# Design review: a minibinder for a Lyophyllaceae SWIM-type domain-containing protein

The target was a SWIM-type domain-containing protein from Lyophyllaceae.

Target sequence: MPSAELLRIADAVIDSVENEELTDELIHKLHSVFPETIVTGALDLIDRENVIKYIIPHSYPQYQVLGSTDIYTVLLDMTISTTPFFCSCPAFAYAVLSSGSHMMCKHVLAARLANKLSLFIARPMTPEDLQAMMVRQFKLHEPAESQAQASE

Starting minibinder sequence: SLEGRQRHLGVKAGFLQRLLDTAQNILKFMEETGSASKADVAEVKELIKKVKEKMAKVAAAQEKVAELLAQ

This is the structural model for those sequences.
């Protein structure tokens, strides 16, 4: 389980990435905190333009990260959780939440880095599209709650 | 594990809160502009009700898990 100190250091490294280019120095800092596969996977997602930021008026944005087989929903800056982010991918459910072996999945890291570097694809969200998305997300997360209970 | 369940419930609570905030914002927009159909307004109101009901269930489960972890 990553220590509270390691989590704070990881957040500080990510938060230090503002309006900076993706330099070798930044990449070395990331590798000092995160497993190599998480860093490499996150940077590959960004390089392939697979991080989509949906702009929602008067609300927090939502991210969709295009994986090899699926599209994953990523939420950042969740205010009432000790894990202040979410991803719908299996690695988040098992490695981050169930086992606690990882601080975040590559999709969350990609979304956080893309946001700091302004390397996301922006999409606007109409009220009609947002309404449909909210209904769909509520229905889909009923199975996610069941998965969480089953993983215990 | 109880710790794993606690993490899952915490993230679920955060997700539901985000969904509630967004749904309340869009409902306010619909009512202020009058731009949405009566059916669309009713759908968002029903969603808000269902989200609040689920949030209460998650909060109760969080309390139970926290109690068990404190033993």
């Amino acid at each position: 389980m990553p220590s509270a100190e390691l989590l704070r250091i990881a957040d500080a490294v990510i938060d230090s990435v503002e309006n900076e280019e993706l330099t070798d120095e930044l990449i070395h800092k990331l590798h000092s905190v995160f497993p190599e596969t998480i860093v490499t996977g996150a940077l590959d997602l960004i390089d392939r333009e697979n991080v989509i930021k949906y702009i929602i008026p008067h609300s927090y944005p939502q991210y969709q990260v295009l994986g090899s087989t699926d599209i994953y929903t990523v939420l950042l800056d969740m205010t009432i959780s000790t894990t202040p982010f979410f991803c719908s991918c299996p690695a988040f459910a098992y490695a981050v939440l169930s086992s606690g072996s990882h601080m975040m999945c590559k999709h969350v890291l990609a979304a956080r880095l893309a946001n700091k570097l302004s390397l996301f694809i922006a999409r606007p969200m109409t009220p009609e599209d947002l309404q449909a998305m909210m209904v769909r997300q509520f229905k889909l997360h009923e199975p996610a709650e069941s998965q969480a209970q089953a993983s215990e | 594990s109880l710790e794993g369940r606690q993490r899952h419930l915490g993230v679920k609570a955060g997700f539901l809160q985000r969904l509630l905030d967004t749904a309340q914002n869009i409902l306010k927009f619909m009512e202020e502009t009058g731009s949405a159909s009566k059916a669309d307004v009713a759908e968002v109101k029903e969603l808000i009700k269902k989200v609040k009901e689920k949030m209460a269930k998650v909060a109760a489960a969080q309390e139970k898990v926290a109690e068990l972890l404190a033993q």

All structures and binding changes described here were computed, and none was measured.

## Binder helix 2 and the target's Gln131 to Glu145 stretch

Following R5Y+K54R, the binder was predicted to hold the target about as tightly as the starting design. Binder Arg5 had no consistent partner, and Tyr5 only grazed the target. Binder Arg54 traded the lysine's salt bridge to target Glu145 for one to Glu142, lay against Phe138 and Pro143, and hydrogen-bonded to the Phe138 backbone. The added contacts brought no net benefit, and the start remained the running best.

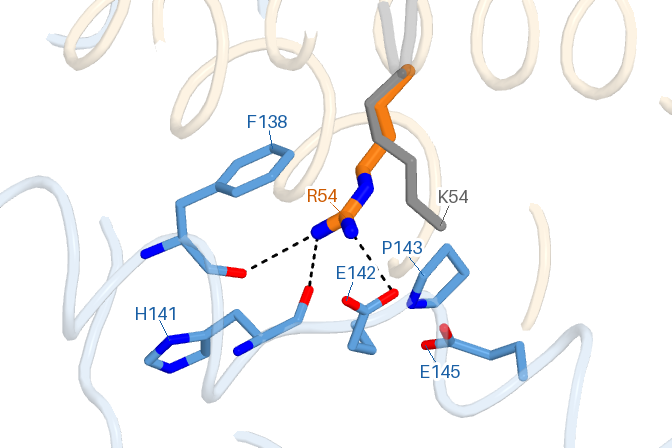
K54R, with the old side chain in gray, the new one in orange, and target residues including Phe138, Glu142 and Glu145 in blue. In every panel, a dashed line is a polar contact in that particular model; the discussion ignores those that don't recur across predictions.

There was reason to expect that I26V+E43Y made binding much weaker. Binder Ile26 had reached target Pro127, Leu130 and Met134, whereas the shorter valine reached only Leu130. Binder Glu43 had hydrogen-bonded to target Gln131 and rested on Val135, while tyrosine merely brushed Gln131. Either loss could have been responsible.

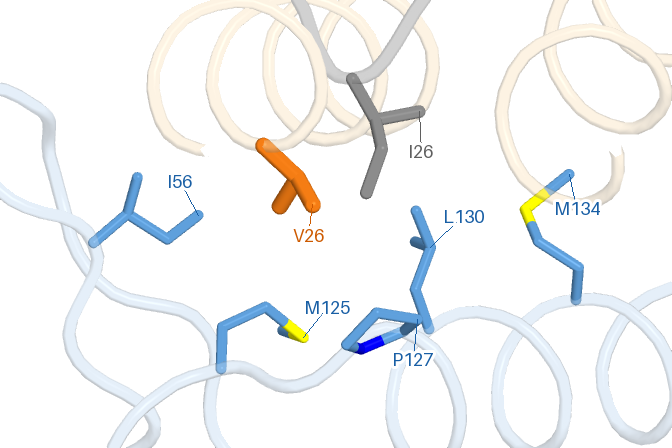
I26V beside target Pro127, Leu130 and Met134.

For predicted binding, E43H alone was very harmful. Binder His43 still touched target Gln131 but lacked the glutamate's hydrogen bond and its contact with Val135. The binder also shifted on the target, bringing its Asp40 near the like-charged target Glu128. This suggested that the glutamate, a good acceptor for a glutamine amide, helped hold the binder in position.

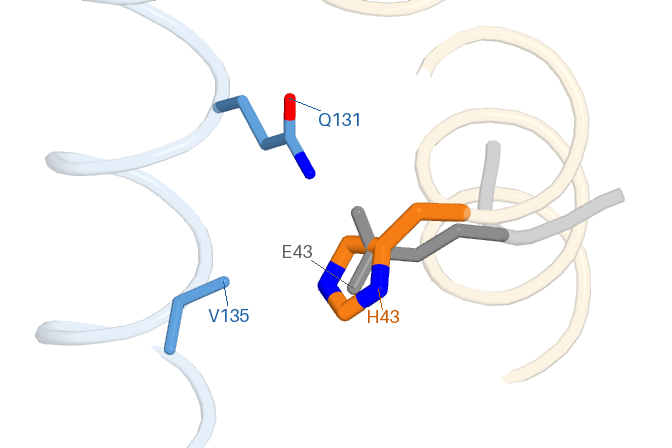
E43H with target Gln131 and Val135.

## The target's Thr83 to Ser98 surface and Phe138 region

With V11N in place, the modelled binder appeared to outbind the running best. Val11, on binder helix 1, had sat against target Thr83, Phe86, Phe92 and Leu97. Asparagine stayed against Phe92 and Leu97 and hydrogen-bonded to the backbone of Thr83 and Phe85. A small amide plausibly suited this site by satisfying backbone groups beside a hydrophobic patch. V11N was carried forward.

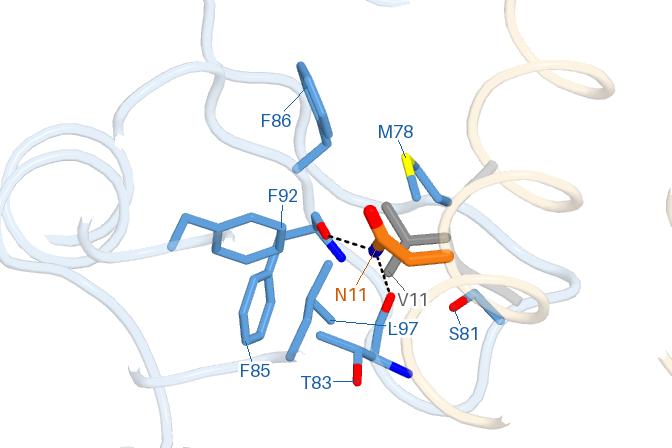
V11N among target Thr83, Phe85, Phe86, Phe92 and Leu97.

K12S+K54R versus the running best gave a predicted advantage to the variant. Binder Lys12 had leaned on target His141, and serine hydrogen-bonded to it instead. Binder Lys54 had scarcely reached target Phe138, while arginine lay against it and hydrogen-bonded to its backbone, as well as to the backbone and side chain of His141. Both edits were carried forward. Since K54R had earlier been part of a tie, its value may have depended on its surroundings, and neither edit could be credited alone.

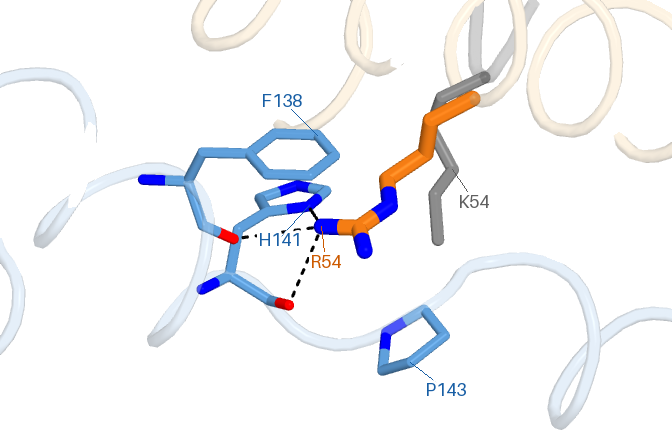
K54R with target Phe138, His141 and Pro143.

The computed verdict on E43Y+V58F was a severely impaired binder. Binder Tyr43 kept contact with target Val135 but gave up the hydrogen bond to Gln131. Binder Phe58 settled against target Ala144, which valine had only skimmed, while binder Leu16 lost target Phe138 and His141. The result fitted a need for glutamate at position 43, although V58F could have contributed.

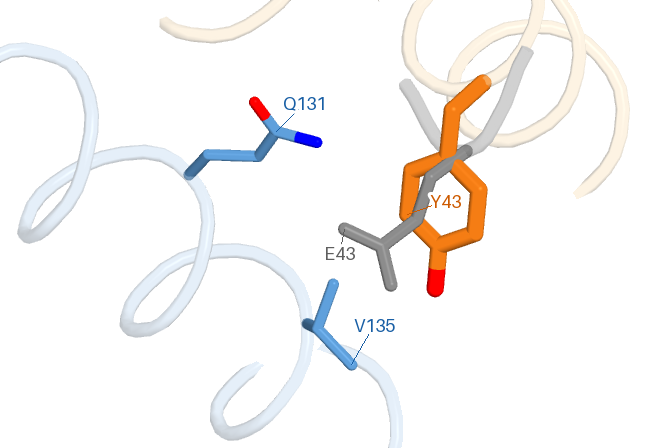
E43Y beside target Gln131 and Val135.

Following N11I+T22M, the binder was predicted to bind less tightly. Binder Ile11 made the same contacts as the original valine, without the asparagine's hydrogen bonds to the target backbone. Binder Met22 retained target Met134 but lost the threonine's contact with Leu130, and nearby binder Asn25 lost its hydrogen bond to target Ser59. The cost could not be divided between the edits.

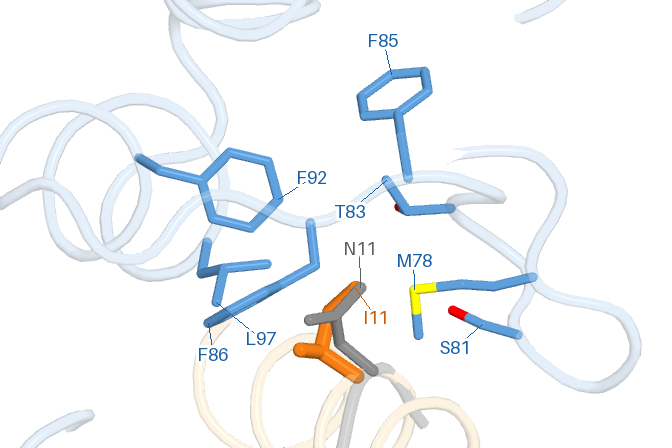
N11I among target Thr83, Phe85, Phe86, Phe92 and Leu97.

There was reason to expect that H8E made binding neither stronger nor weaker. Binder His8 had lain against target Ala93, Leu97 and Ser98, with hydrogen bonds to Ser98 and the Ala93 backbone. Glutamate kept only Leu97, while binder Arg7 gained a hydrogen bond to the backbone of target Ser99. The histidine's contacts seemed dispensable or readily offset, and the running best stood.

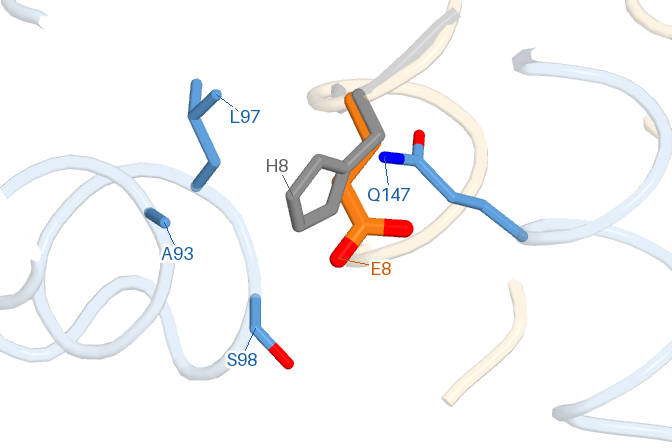
H8E near target Ala93, Leu97 and Ser98.

For modelled binding, H8V+N11Y was highly damaging. Binder Val8 touched target Leu97 and Gln147 but made none of the histidine's hydrogen bonds. Binder Tyr11 hydrogen-bonded to target Thr83 but no longer to the Phe85 backbone, and binder Gln17 came away from target Ile80. Given the tolerance of H8E, the bulky ring at position 11 was the likelier cause, though it was not tested alone.

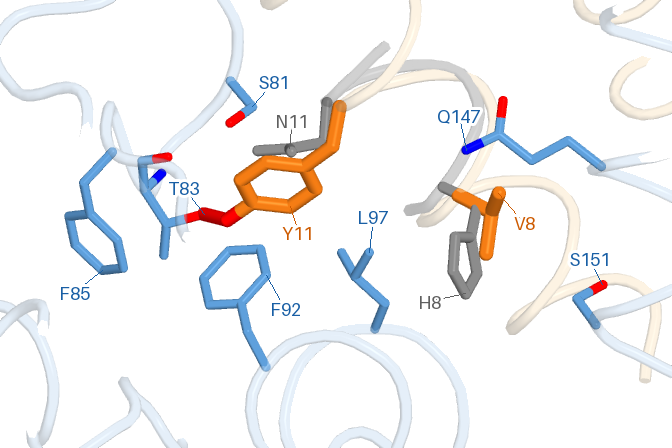
H8V+N11Y with target Thr83, Phe85, Phe92, Leu97 and Gln147.

## Around target Met134 and the Leu75 strand

With G10S+L19H in place, the binder appeared to match the running best in the prediction. Binder Gly10 had hardly met target Ser81, whereas Ser10 hydrogen-bonded to Ser81 and Thr82. Binder His19 kept the leucine's contact with target Met134 and exchanged Phe138 for a hydrogen bond to Gln137. Binder Ala23 and Ile26 both lost target Met134, so polar gains may have been cancelled by poorer packing. Neither edit was kept.

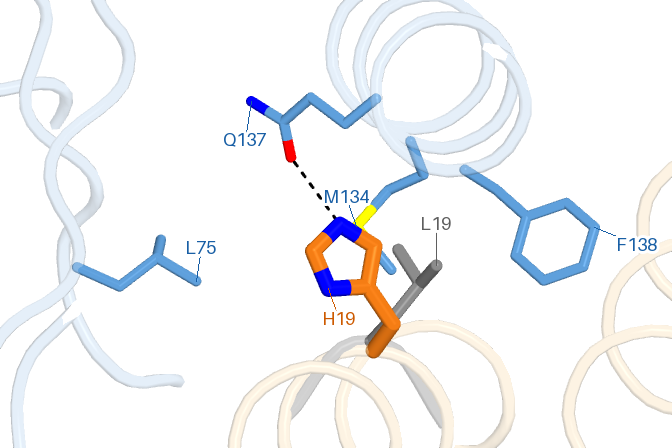
L19H among target Leu75, Met134, Gln137 and Phe138.

Between I26L+V44I and the running best, the predicted advantage went to the variant. Binder Ile26 had been touching target Leu130 and Met134. Leucine added Pro127 and Gln131, and binder Phe29 regained target Pro127. Binder Ile44 rested on target Gln131 as valine had. Leucine branches farther from the backbone than isoleucine and may have fitted this helix face better, but its effect was not isolated. Both edits were carried forward.

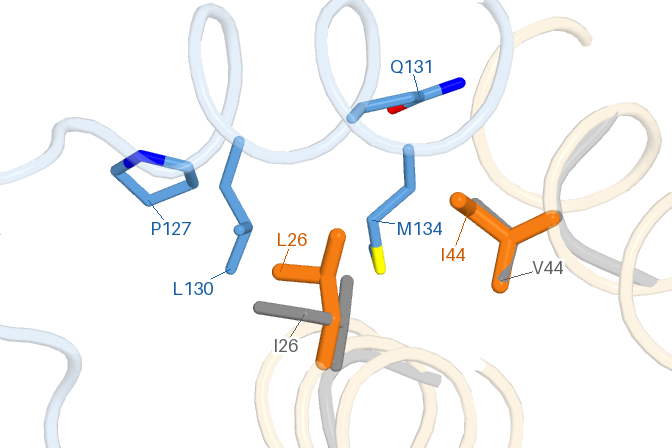
I26L+V44I against target Pro127, Leu130, Gln131 and Met134.

For F15I+R18M, the predicted verdict was a much poorer binder. Binder Phe15 had spanned from target Leu75 and Phe86 to Gln137 and His141. Isoleucine picked up Met78 but lost the Gln137 and His141 side. Binder Met18 kept the arginine's contacts with target Tyr60 and Leu75, but its side chain could not donate hydrogen bonds to the backbone of Leu76 and Asp77. Binder Ser12 and Arg54 also lost their bonds to the target His141 side chain. Either edit could have driven the decline.

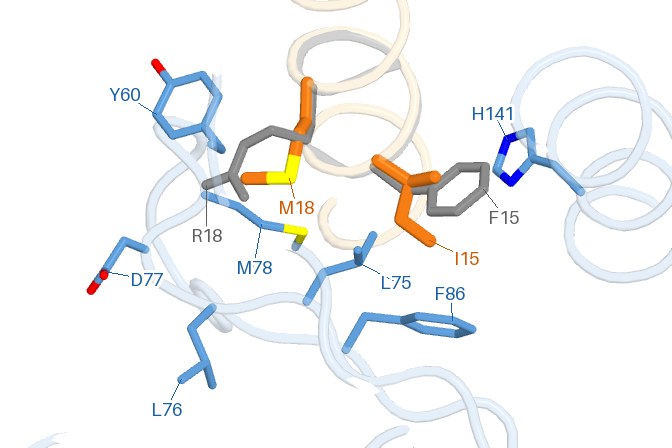
F15I+R18M with target Tyr60, Leu75, Leu76, Asp77, Phe86 and His141.

## The edges at target Ser98 and Pro127

Following G4E+I44L, the binder was expected to bind about as tightly as the running best. Binder Glu4 hydrogen-bonded to target Ser98, which glycine had only grazed. Binder Leu44 made fainter contact with target Gln131 than isoleucine had, and binder Arg7 no longer lay against target Leu97. Gains and losses may have balanced, and the edits were not retained.

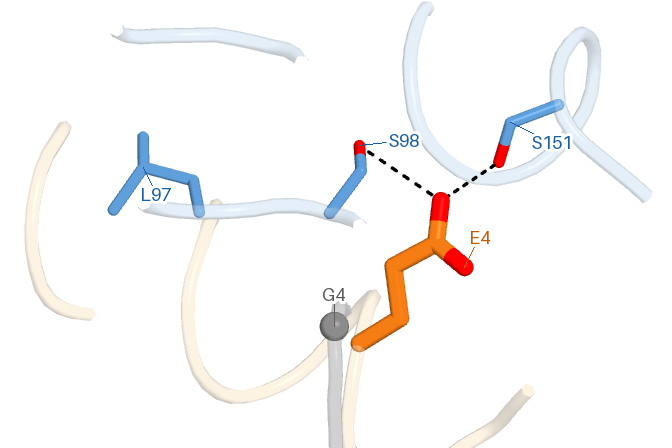
G4E near target Leu97, Ser98 and Ser151.

There was reason to expect that F29Y+K50Q left binding essentially unchanged. Binder Tyr29 covered target Pro127 as phenylalanine had, and binder Gln50 took over the lysine's contact with target Phe138. The added hydroxyl and the lost charge apparently mattered little to these contacts, and the running best stayed in place.

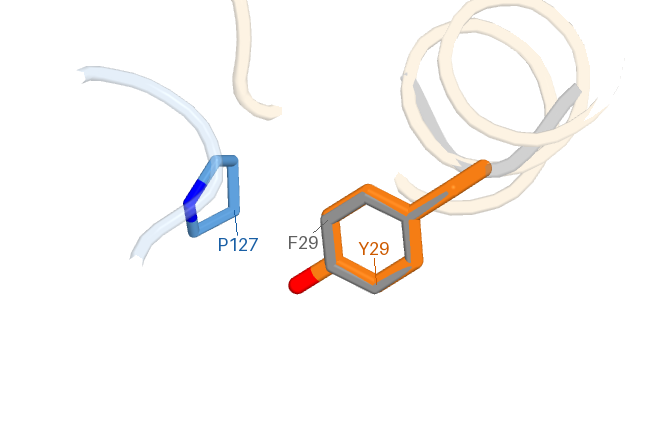
F29Y beside target Pro127.

## Target Phe86, Leu97 and Phe138

For predicted binding, R5G+F15Y was inconsequential. Binder Gly5 exchanged the arginine's contact with target Ala148 for a hydrogen bond from its own backbone to Ser151. Binder Tyr15 preserved all of the phenylalanine's partners and added a hydrogen bond to the backbone of target Gln137. The shared aromatic ring seemed to be the useful feature. Neither edit was adopted.

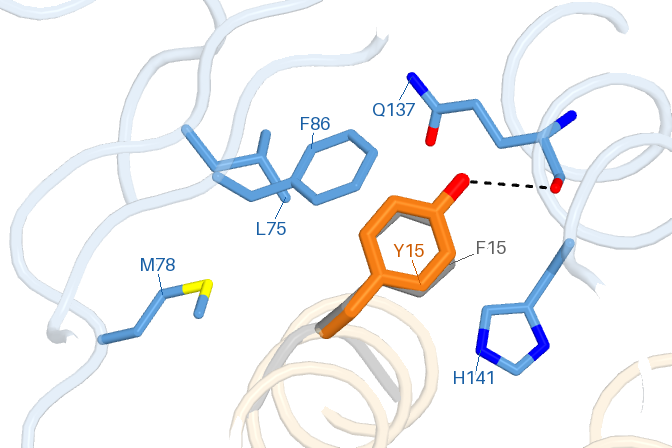
F15Y among target Leu75, Phe86, Gln137 and His141.

With F15S+E43M in place, the modelled binder appeared to underperform the running best. Binder Ser15 stayed in touch with target Gln137 and His141 but no longer reached Leu75 or Phe86. Binder Met43 lost both the hydrogen bond to target Gln131 and the contact with Val135. Either loss was a plausible cause, but the contacts did not explain why the drop was smaller than in the other variants edited at position 43.

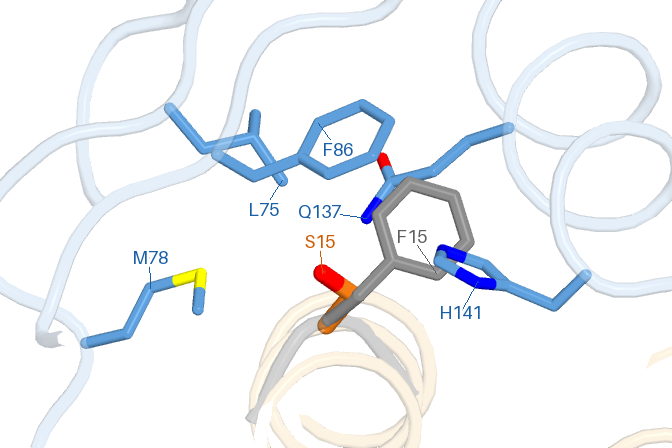
F15S with target Leu75, Phe86, Gln137 and His141.

N11V+D40N versus the running best was a predicted tie. Binder Asn40 engaged target Gln131 just as aspartate had, including a hydrogen bond through its own backbone. Binder Val11 regained target Phe86 and gave up the bonds to the Thr83 and Phe85 backbone. The contacts did not show why undoing V11N carried no evident cost here. D40N or the edits retained in between may have compensated. The running best kept Asn11 and Asp40.

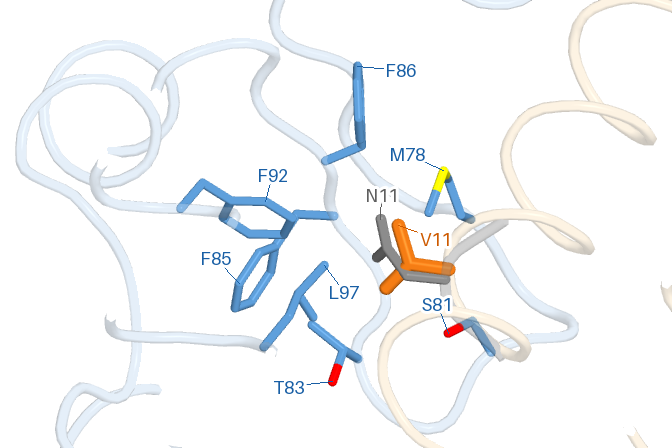
N11V among target Thr83, Phe85, Phe86, Phe92 and Leu97.

The computed verdict on H8M was an equivalent binder. Binder Met8 touched only target Leu97, without the histidine's hydrogen bonds to Ala93 and Ser98. As with H8E, this implied that those bonds added little. The edit was not kept.

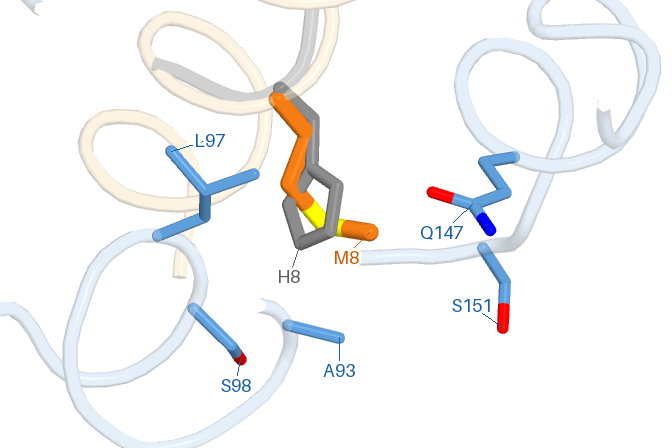
H8M near target Ala93, Leu97 and Ser98.

Following K50V, the binder was predicted to bind about as tightly as the running best. Binder Val50 met target Phe138 as lysine and glutamine had, suggesting that this contact needed neither a charge nor a long side chain. Lys50 stayed.

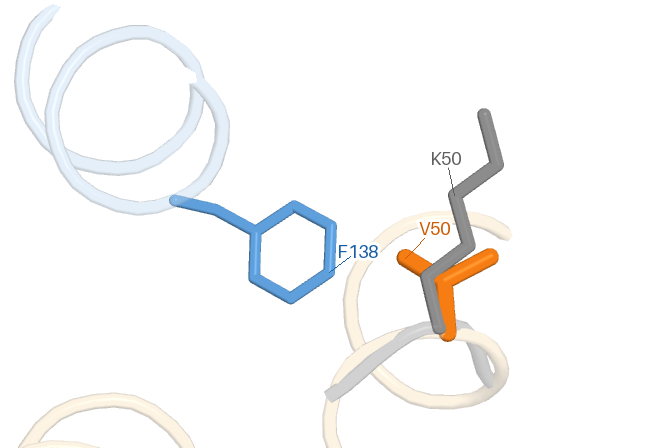
K50V beside target Phe138.

## The whole interface

The best design overall carried V11N+K12S+I26L+V44I+K54R. It was predicted to bind far better than the start, and its interface was modelled with confidence.

Final sequence: SLEGRQRHLGNSAGFLQRLLDTAQNLLKFMEETGSASKADVAEIKELIKKVKERMAKVAAAQEKVAELLAQ

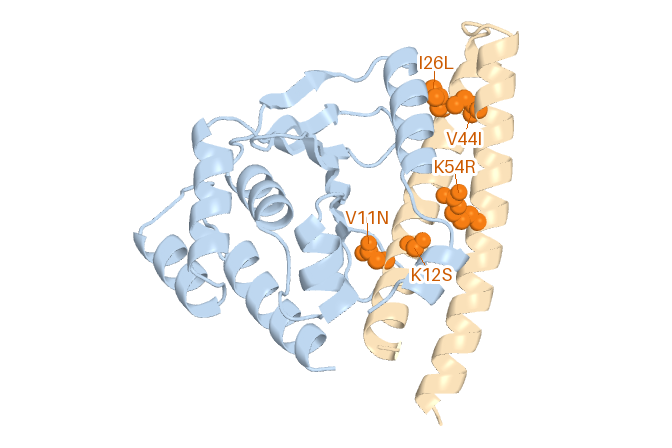
The final complex, with the target in pale blue, the binder in pale orange, and the side chains that differ from the start as orange spheres.

On binder helix 1, the predictions favored an aromatic ring at position 15, phenylalanine or tyrosine, spanning from target Leu75 and Phe86 to Gln137 and His141. They also favored keeping binder Arg18 as a donor to the backbone of target Leu76 and Asp77, although the evidence at both positions came from paired edits. At binder position 11 they preferred a compact side chain. Asparagine helped on its own, and valine matched it in a later paired variant.

Along the target helix from Pro127 to Phe138, the clearest preference was for binder Glu43, hydrogen-bonded to target Gln131, since every variant that replaced it had weaker predicted binding. The predictions also favored hydrophobic binder Leu26 with Ile44 around target Gln131, and polar binder Ser12 with Arg54 around target His141, each supported as a pair.

Binder positions 8 and 50 tolerated single edits, and positions 4, 5, 10, 19, 29 and 40 changed within pairs without net effect, even where hydrogen bonds were added. The predictions argued most directly against replacing binder Glu43. On the less certain evidence of paired edits, they also disfavored tyrosine or isoleucine at binder position 11, isoleucine or serine at 15, methionine at 18 or 22, and valine at 26.